User: Which surface does this nanobody cover? The target is a phosphoribulokinase/uridine kinase domain-containing protein from Alphaproteobacteria.

Target: MRVSQETKGFIATDALIDRLRARQDIRLIGIDGLPVSGKSTLADRLIKSFDADVIYLDDFVLPQNAWPEPIKPRFPFPYMRHAAFFEAVETLAQSGACRYQLYDWEAGALGPWKEIRLGEKLIVVEGVSALAERLAPLYDLKVWIESDAATTLQASLDRGVGAWERQWRDLFMPSVERYMETRPLERADIVVPGRGA

Starting nanobody: QVQLQESGGGLVQAGGSLRLSCTASGRTSIIKSIGWFRQAPGKEREFVATVDWSDGSTDYADSVKGRFTISRDNAKNTVYLQMNSLKPEDTAVYYCAAERKSIFYPPGEYAYWGQGTQVTVSS

A model of the two together, with the target as the first chain:
């Protein structure tokens, strides 16, 4: 379903799931939103409801030994294998299948290969930048998870202060802000309320 | 994707003990830590305890230190909360939650949550 910009409204997760049960033509969904917005929660619901398979941006971490020195905020994110992420989604949409390497969190390195095929399961692409300009036209449905960025950052700081606080403040969030300048919400078909919204 | 299932809740007399379990399934290799939170009626959800999945380090809320012990059994993908010397103030729904290994998820943020288990401590 396509919602005009003037009538784009919030749709609860349960209502979205009900609408998807009526739509056999939706095979590839993009889910985007700010960090800690609830994207994973929607993805989990789709896995439970439809046996969906998921391409997570979080599986495309660039191993830290390959990060630029110095590393500075930008989009595409310098700490991610964004070219591989874009290629995986583009190849899936254009050719019906893709392969990509996961990130092995224990080894801090690239891990096993994963294959995804259209036609067998609902496929979800989930992550900050899923609705990037080059990817957005490829999806059958484009979902934005609305959240309060200030609430998200404050909740993170209130719960966890550690070695990553400087990187969150100086690298990750400024990089996400560069992505937000491309106005990904405007590319969405629907908005689902997330954290703080 | 990680799924969490709590068990072990129930009714117990003040001064008694109870052991909660949280079993993780799905993509457990991305778990950084598992913790317990609780929510009493009309109150905000509060942190109780956490254990790091890889190195076993633990942390506790001040209100439960010395009475509660969190532990893990990675072979069973299970975390336990041993609750001793229970007080009526411990009455709450107890949730387990998992922190994921991700630079897109801030430290101390829990991405996955169980459905909760009721603990009731009678006086």
């Amino acid at each position: 379903m396509r919602v005009s910009q003037e009538t784009k409204g919030f749709i609860a997760t349960d209502a979205l799931i009900d609408r998807l049960r009526a739509r056999q033509d939706i095979r590839l969904i993009g889910i985007d939103g700010l960090p800690v917005s609830g994207k994973s929660t929607l993805a989990d619901r789709l896995i439970k409801s439809f046996d969906a398979d998921v391409i997570y941006l979080d599986d495309f971490v660039l191993p830290q030994n390959a990060w630029p020195e110095p590393i500075k905020p930008r989009f595409p994110f310098p700490y991610m294998r964004h070219a591989a992420f874009f290629e995986a989604v583009e190849t899936l949409a254009q050719s019906g299948a893709c392969r990509y390497q996961l990130y092995d969190w224990e080894a801090g390195a690239l891990g096993p290969w994963k294959e995804i095929r259209l036609g067998e399961k609902l496929i979800v692409v989930e992550g900050v930048s899923a609705l990037a300009e080059r990817l957005a036209p490829l999806y059958d449905l484009k979902v934005w998870i609305e959240s309060d960025a200030a609430t998200t950052l404050q909740a993170s700081l209130d719960r966890g202060v550690g070695a990553w606080e400087r990187q969150w403040r100086d690298l990750f969030m400024p990089s996400v802000e560069r992505y937000m300048e491309t106005r990904p919400l405007e590319r969405a078909d629907i908005v689902v309320p997330g954290r703080g919204a | 994707q990680v799924q969490l299932q709590e068990s072990g809740g129930g009714l117990v007399q003040a001064g008694g003990s109870l052991r909660l379990s949280c079993t993780a399934s799905g993509r457990t290799s991305i778990i950084k830590s598992i913790g317990w939170f609780r929510q009493a009626p009309g109150k905000e959800r509060e942190f109780v305890a956490t254990v790091d999945w890889s190195d076993g380090s633990t942390d506790y809320a001040d209100s439960v230190k010395g009475r509660f012990t969190i532990s893990r059994d990675n072979a069973k993908n299970t975390v336990y909360l041993q609750m001793n010397s229970l007080k009526p103030e411990d009455t709450a729904v107890y949730y387990c939650a998992a922190e994921r290994k991700s630079i897109f998820y801030p430290p101390g943020e829990y991405a996955y949550w169980g459905q909760g288990t009721q603990v009731t401590v009678s006086s």

Expert: The site spans helices, strands and loops, mixing aromatic and aliphatic side chains with charged ones. All structures and binding outcomes here are computed predictions, not measurements. Numbering is sequential along each chain, and each mutant is compared with the working design, the best so far.

User: The starting nanobody has no reliable pose, so its CDR3 residue P106 has no known partners. Is P106R predicted to be affinity-enhancing, affinity-reducing or neutral?

Expert: Neutral, as predicted. The pose stays uncertain with arginine, and proline is kept.

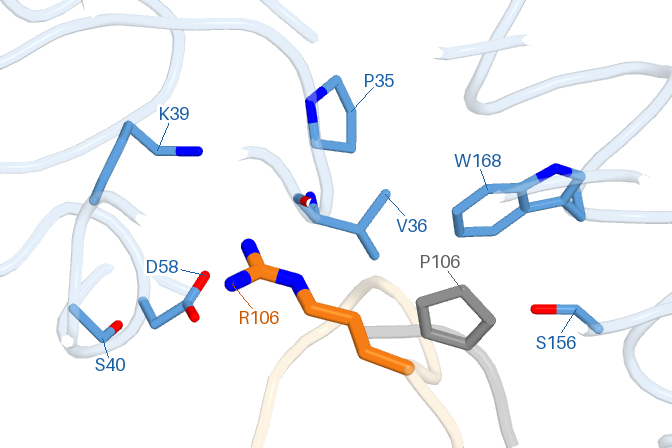
P106R near the target's V36, S156 and W168, with the old side chain gray, the new one orange and target residues blue. Throughout, dashed lines are the polar contacts of just the one model drawn; a bond that most other predictions lack is treated as absent in the text.

User: Take R27K in CDR1 with I103R and G108D in CDR3, again without known contacts. Is the effect enhancing, neutral or detrimental?

Expert: Detrimental, in the prediction. There is still no dependable pose to explain why, and no single mutation can be blamed.

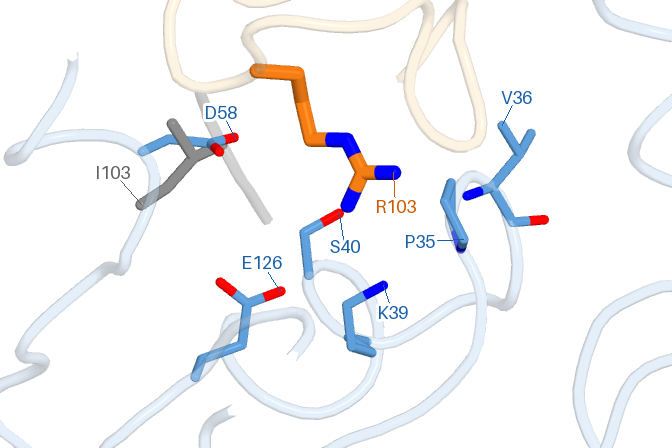
I103R near the target's K39, D58 and E126.

User: CDR3's S102 has no assigned partners either. What is your best estimate for S102W: does it strengthen, weaken or preserve binding?

Expert: It weakens it, by this estimate. Tryptophan is far bulkier than serine, but without a settled pose the cause is unknown.

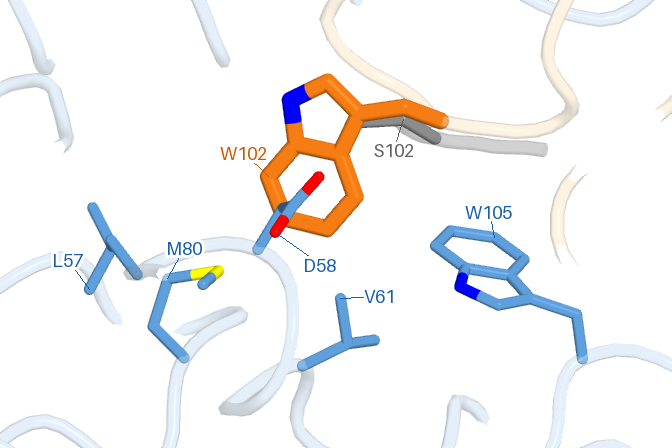
S102W near the target's D58, M80 and W105.

User: Does I103V, at a CDR3 position likewise without known contacts, do anything to binding?

Expert: Yes, it greatly strengthens predicted binding, and this becomes the working design. A confident pose appears, with V103 against the target's Y79 and F172. An aliphatic side chain suits those rings, though the contacts don't explain why removing a methylene matters so much.

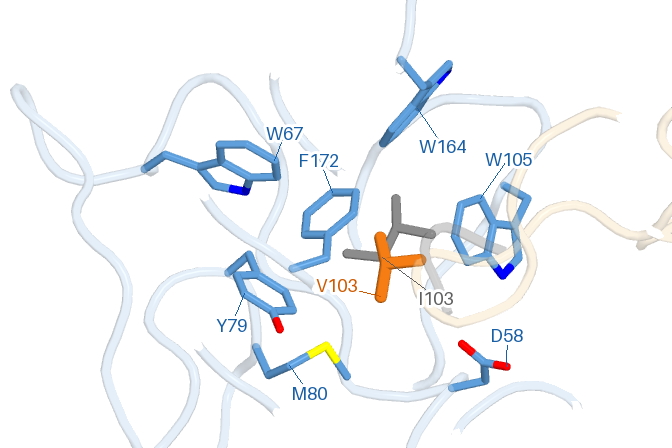
I103V near the target's Y79, M80 and F172.

User: CDR3's P107 rests against the target's V161 and W164. Would P107K make a stronger or weaker binder?

Expert: Much weaker, as modelled. The pose becomes unreliable. In this version of the loop, proline's rigidity or nonpolar contacts may be needed.

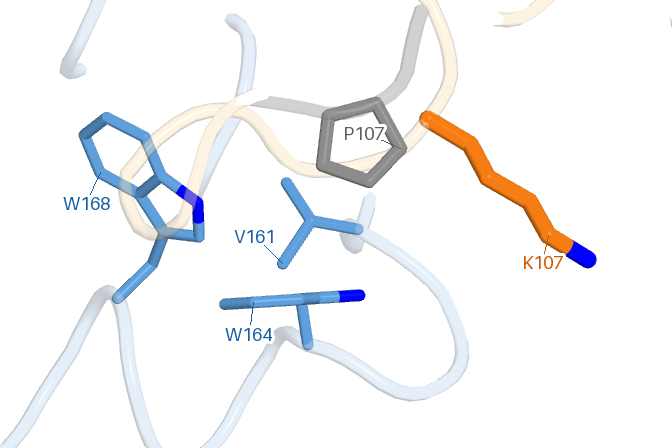
P107K near the target's V161, W164 and W168.

User: The binder's V103 lies against the target's Y79 and F172. How would you classify the V103W variant?

Expert: Affinity-reducing, by prediction. Tryptophan meets the target's V61, W67 and W164 instead, while the binder's F104 picks up Y79. The indole is probably too large for valine's place.

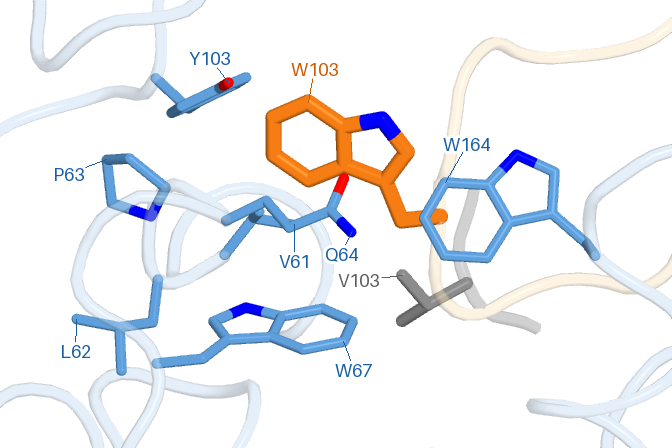
V103W near the target's V61, W67 and W164.

User: CDR3's Y105 contacts the target's V36. What is the effect of Y105M on affinity?

Expert: The computed effect is detrimental. Methionine only grazes the target's V36 and W168. Despite a new salt bridge from the binder's K101 to the target's E106, the binder's E109 loses its bridge to R159 and R100 its packing against D58. Tyrosine may help position the loop.

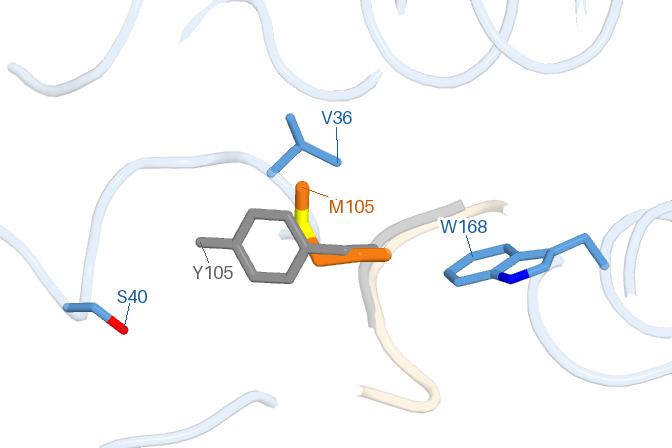
Y105M near the target's V36, S40 and W168.

User: And your estimate for Y105W, replacing that same tyrosine beside the target's V36?

Expert: It weakens binding, by this estimate. Tryptophan still reaches V36, but the binder's R100 and F104 stop packing against the target's D58, with F104 gaining Y79 and V176. Aromaticity alone seems insufficient, so tyrosine's shape or hydroxyl may matter.

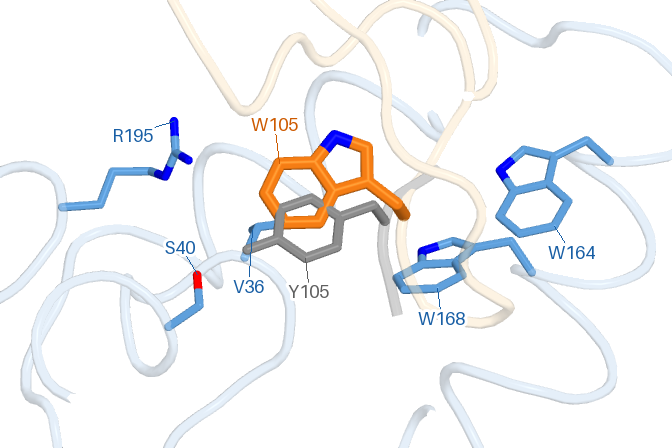
Y105W near the target's V36, W164 and W168.

User: The binder's P106 now sits against the target's L153, S156 and W168. Does P106R do anything in this setting?

Expert: Yes, it sharply weakens predicted binding, and the model can no longer place the nanobody reliably. A long, charged side chain probably fits this largely nonpolar spot poorly. The earlier neutral result came when there was no pose to lose.

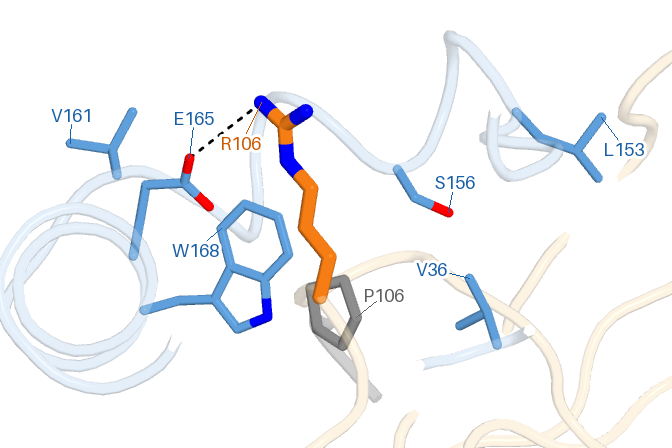
P106R near the target's L153, S156 and W168.

User: Consider P106V, P107K and E109D together in CDR3. P106 touches the target's L153, S156 and W168, and P107 its V161 and W164. E109 touches V36, hydrogen-bonds to S156 and forms salt bridges with R159 and R195. Stronger or weaker?

Expert: Stronger, as predicted, and all three enter the working design. The pose shifts. V106 lies against the target's V36, S156 and R159, K107's backbone hydrogen-bonds to R159 and to G160's backbone, and D109 keeps the R195 bridge. The binder's V103 gains a backbone hydrogen bond to D58, while R100 loses its bridge there.

Replacing proline frees a backbone NH and lets the loop bend differently, which may help. No mutation can be credited separately, and P107K alone was strongly unfavorable, so context matters.

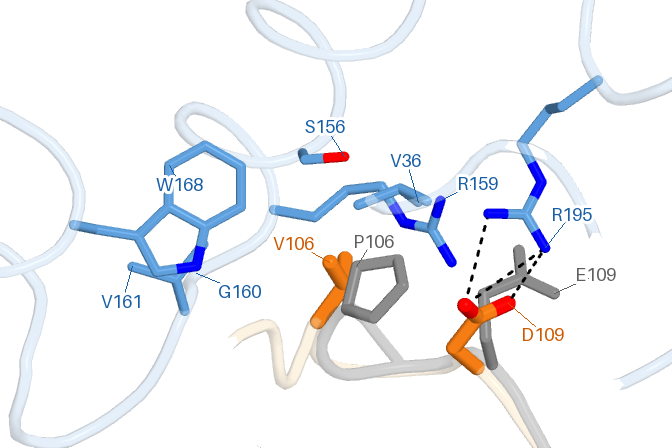
P106V and E109D near the target's V36, S156, R159 and R195.

User: The binder's V103 now touches the target's Y79, M80 and F172, besides its backbone bond to D58. How would you classify V103I?

Expert: Neutral in the prediction, so valine stays. Isoleucine keeps those contacts and adds the target's V61. The reshaped loop apparently accommodates either residue, so valine's early advantage is no general rule about size.

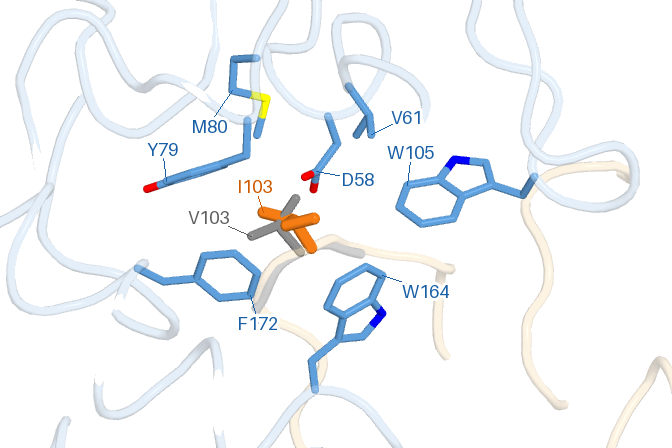
V103I near the target's V61, Y79, M80 and F172.

User: In CDR1, I30 just brushes the target's W105. Is I30F enhancing, neutral or detrimental?

Expert: Neutral, as computed, and it is not kept. Phenylalanine contacts the target's Y56, D59 and W105, but the binder's R27 ends up near the target's like-charged K114. Repulsion may offset the added packing.

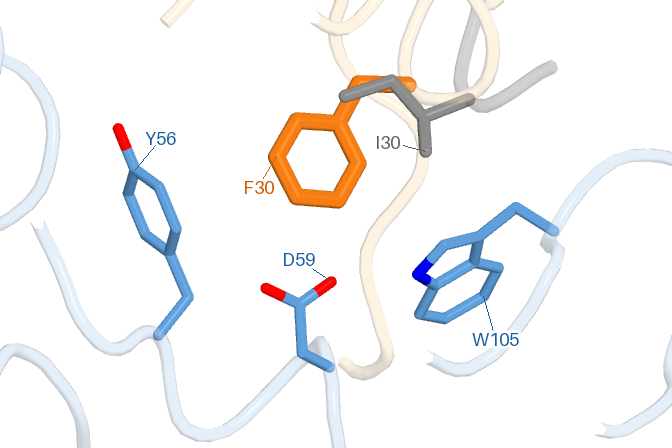
I30F near the target's Y56, D59 and W105.

User: The binder's R27 forms a salt bridge with the target's D59, touches L102 and hydrogen-bonds to Y103's backbone. Does R27T strengthen, weaken or preserve binding?

Expert: It preserves it, by this estimate, and arginine stays. Threonine makes no lasting contact, while the binder's Q1 gains hydrogen bonds to the target's backbone at A52 and V54. Either those compensate or the salt bridge is worth little.

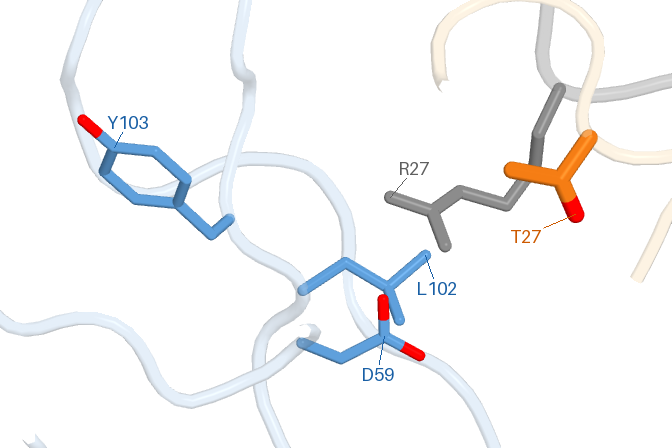
R27T near the target's D59, L102 and Y103.

User: The binder's K107 lies against the target's G160 and bonds through its backbone to R159 and G160. Does K107W do anything?

Expert: Yes, predicted binding falls steeply. Tryptophan leans on the target's R159, and the backbone bonds to S156 instead. The binder's V103 also loses its D58 bond, and Y105 its V161 contact. The bulky ring probably pushes the loop out of register.

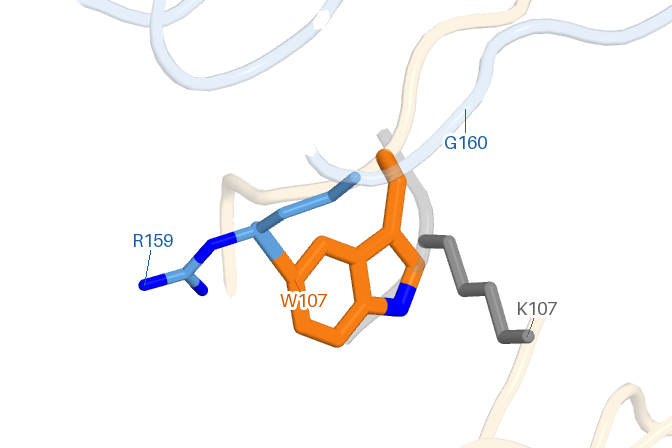
K107W near the target's R159 and G160.

User: Take S102Y, F104L and K107Y in CDR3. S102 hydrogen-bonds to the target's D58, F104 sits among P35, W168, F172, M173 and V176, and K107 holds R159 and G160. Stronger or weaker?

Expert: Far weaker, as modelled, with no trustworthy pose left. Added bulk at 102 or 107 could be responsible, as could losing the ring at 104. This mutant cannot separate them.

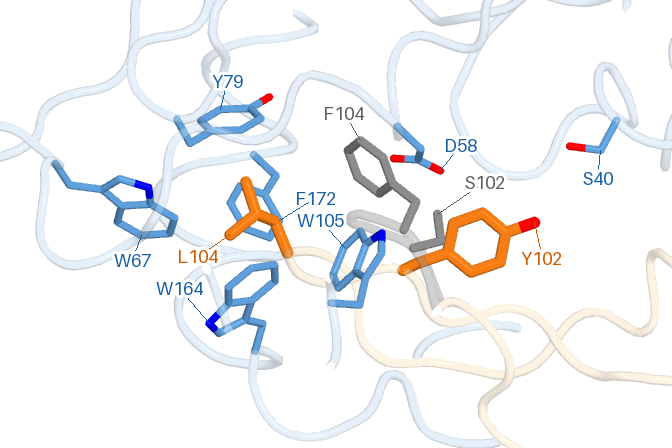
F104L and S102Y near the target's D58, Y79 and F172.

User: The binder's Y105 now rests on the target's V161 and G162. How would you classify Y105R?

Expert: Affinity-reducing, by prediction. Arginine hydrogen-bonds to the target's S40 and forms a salt bridge with D58, but the binder's V103 loses its D58 bond and M80 contact. As with methionine and tryptophan, replacing this tyrosine seems to disturb its neighbors.

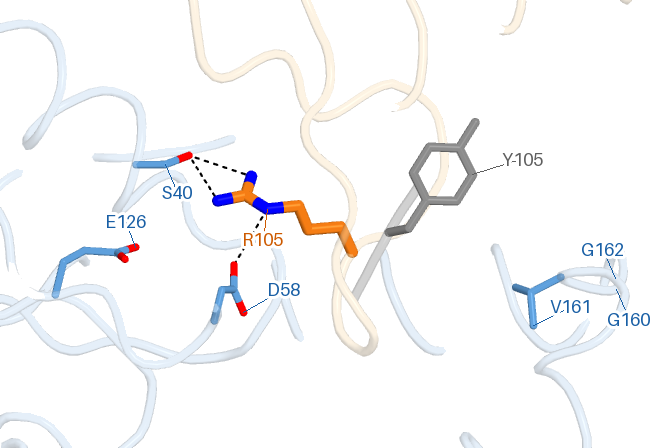
Y105R near the target's S40, D58 and V161.

User: What is the effect of F104Y, where the binder's phenylalanine meets the target's P35, W168, F172, M173 and V176?

Expert: Enhancing, in the prediction, and it joins the working design. Tyrosine keeps the target's P35, F172 and V176, trades W168 and M173 for Y79 and V128, and hydrogen-bonds to Y79. The likely benefit is a ring that still fills a nonpolar pocket while its hydroxyl finds a partner.

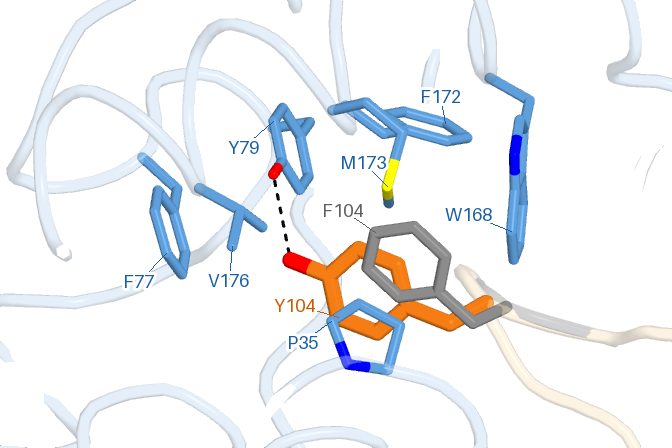
F104Y near the target's P35, Y79, F172 and V176.

User: The binder's R27 bridges to the target's D59 and touches L102. What is your estimate for R27Y?

Expert: It strengthens binding, by this estimate, and is kept. Tyrosine lies against the target's L102, Y103 and P112 and hydrogen-bonds to Y103's backbone. The binder's Q1 gains contacts with I47, A52 and V54, though V103 loses its D58 bond. Threonine allowed similar Q1 hydrogen bonds without improvement, so the ring's packing probably makes the difference.

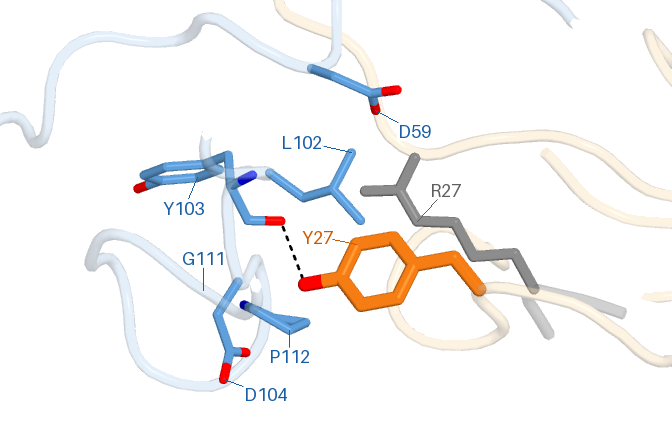
R27Y near the target's L102, Y103 and P112.

User: Which design is best overall?

Expert: The one carrying R27Y, I103V, F104Y, P106V, P107K and E109D. It has a confident modelled interface and far better predicted binding than the start.

Final nanobody: QVQLQESGGGLVQAGGSLRLSCTASGYTSIIKSIGWFRQAPGKEREFVATVDWSDGSTDYADSVKGRFTISRDNAKNTVYLQMNSLKPEDTAVYYCAAERKSVYYVKGDYAYWGQGTQVTVSS

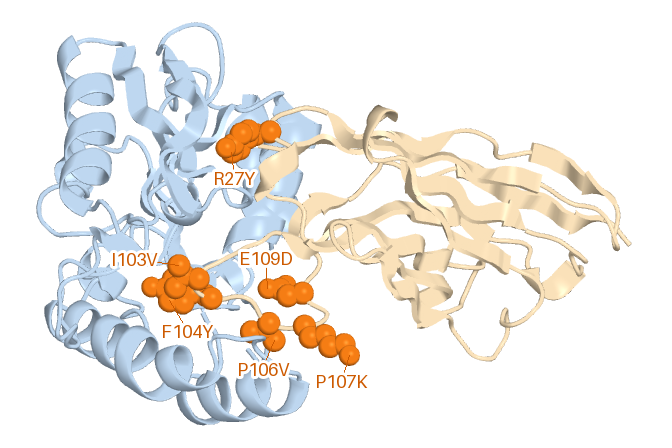
The final complex, target pale blue and binder pale orange, with side chains that differ from the start as orange spheres.

User: What does this target want from a binder?

Expert: The predictions favor an interface carried by CDR3. At binder position 103, a branched aliphatic side chain suits the target's Y79, M80 and F172. At 104, tyrosine offers both packing and a hydrogen bond to Y79, and at 105 tyrosine beats every replacement tried. V106, K107 and D109 are favored as a set, providing compact packing by the target's V36, backbone bonds to R159 and G160, and a salt bridge to R195.

The binder's S102 and R100 supply polar partners for the target's D58 and D59. In CDR1, tyrosine at 27 suits the patch around the target's L102, Y103 and P112.

The predictions disfavor tryptophan at binder positions 102, 103, 105 and 107, arginine at 105 or 106, and P107K on its own. Extra contacts or a new salt bridge do not ensure better predicted binding, especially when the loop's existing contacts are disturbed.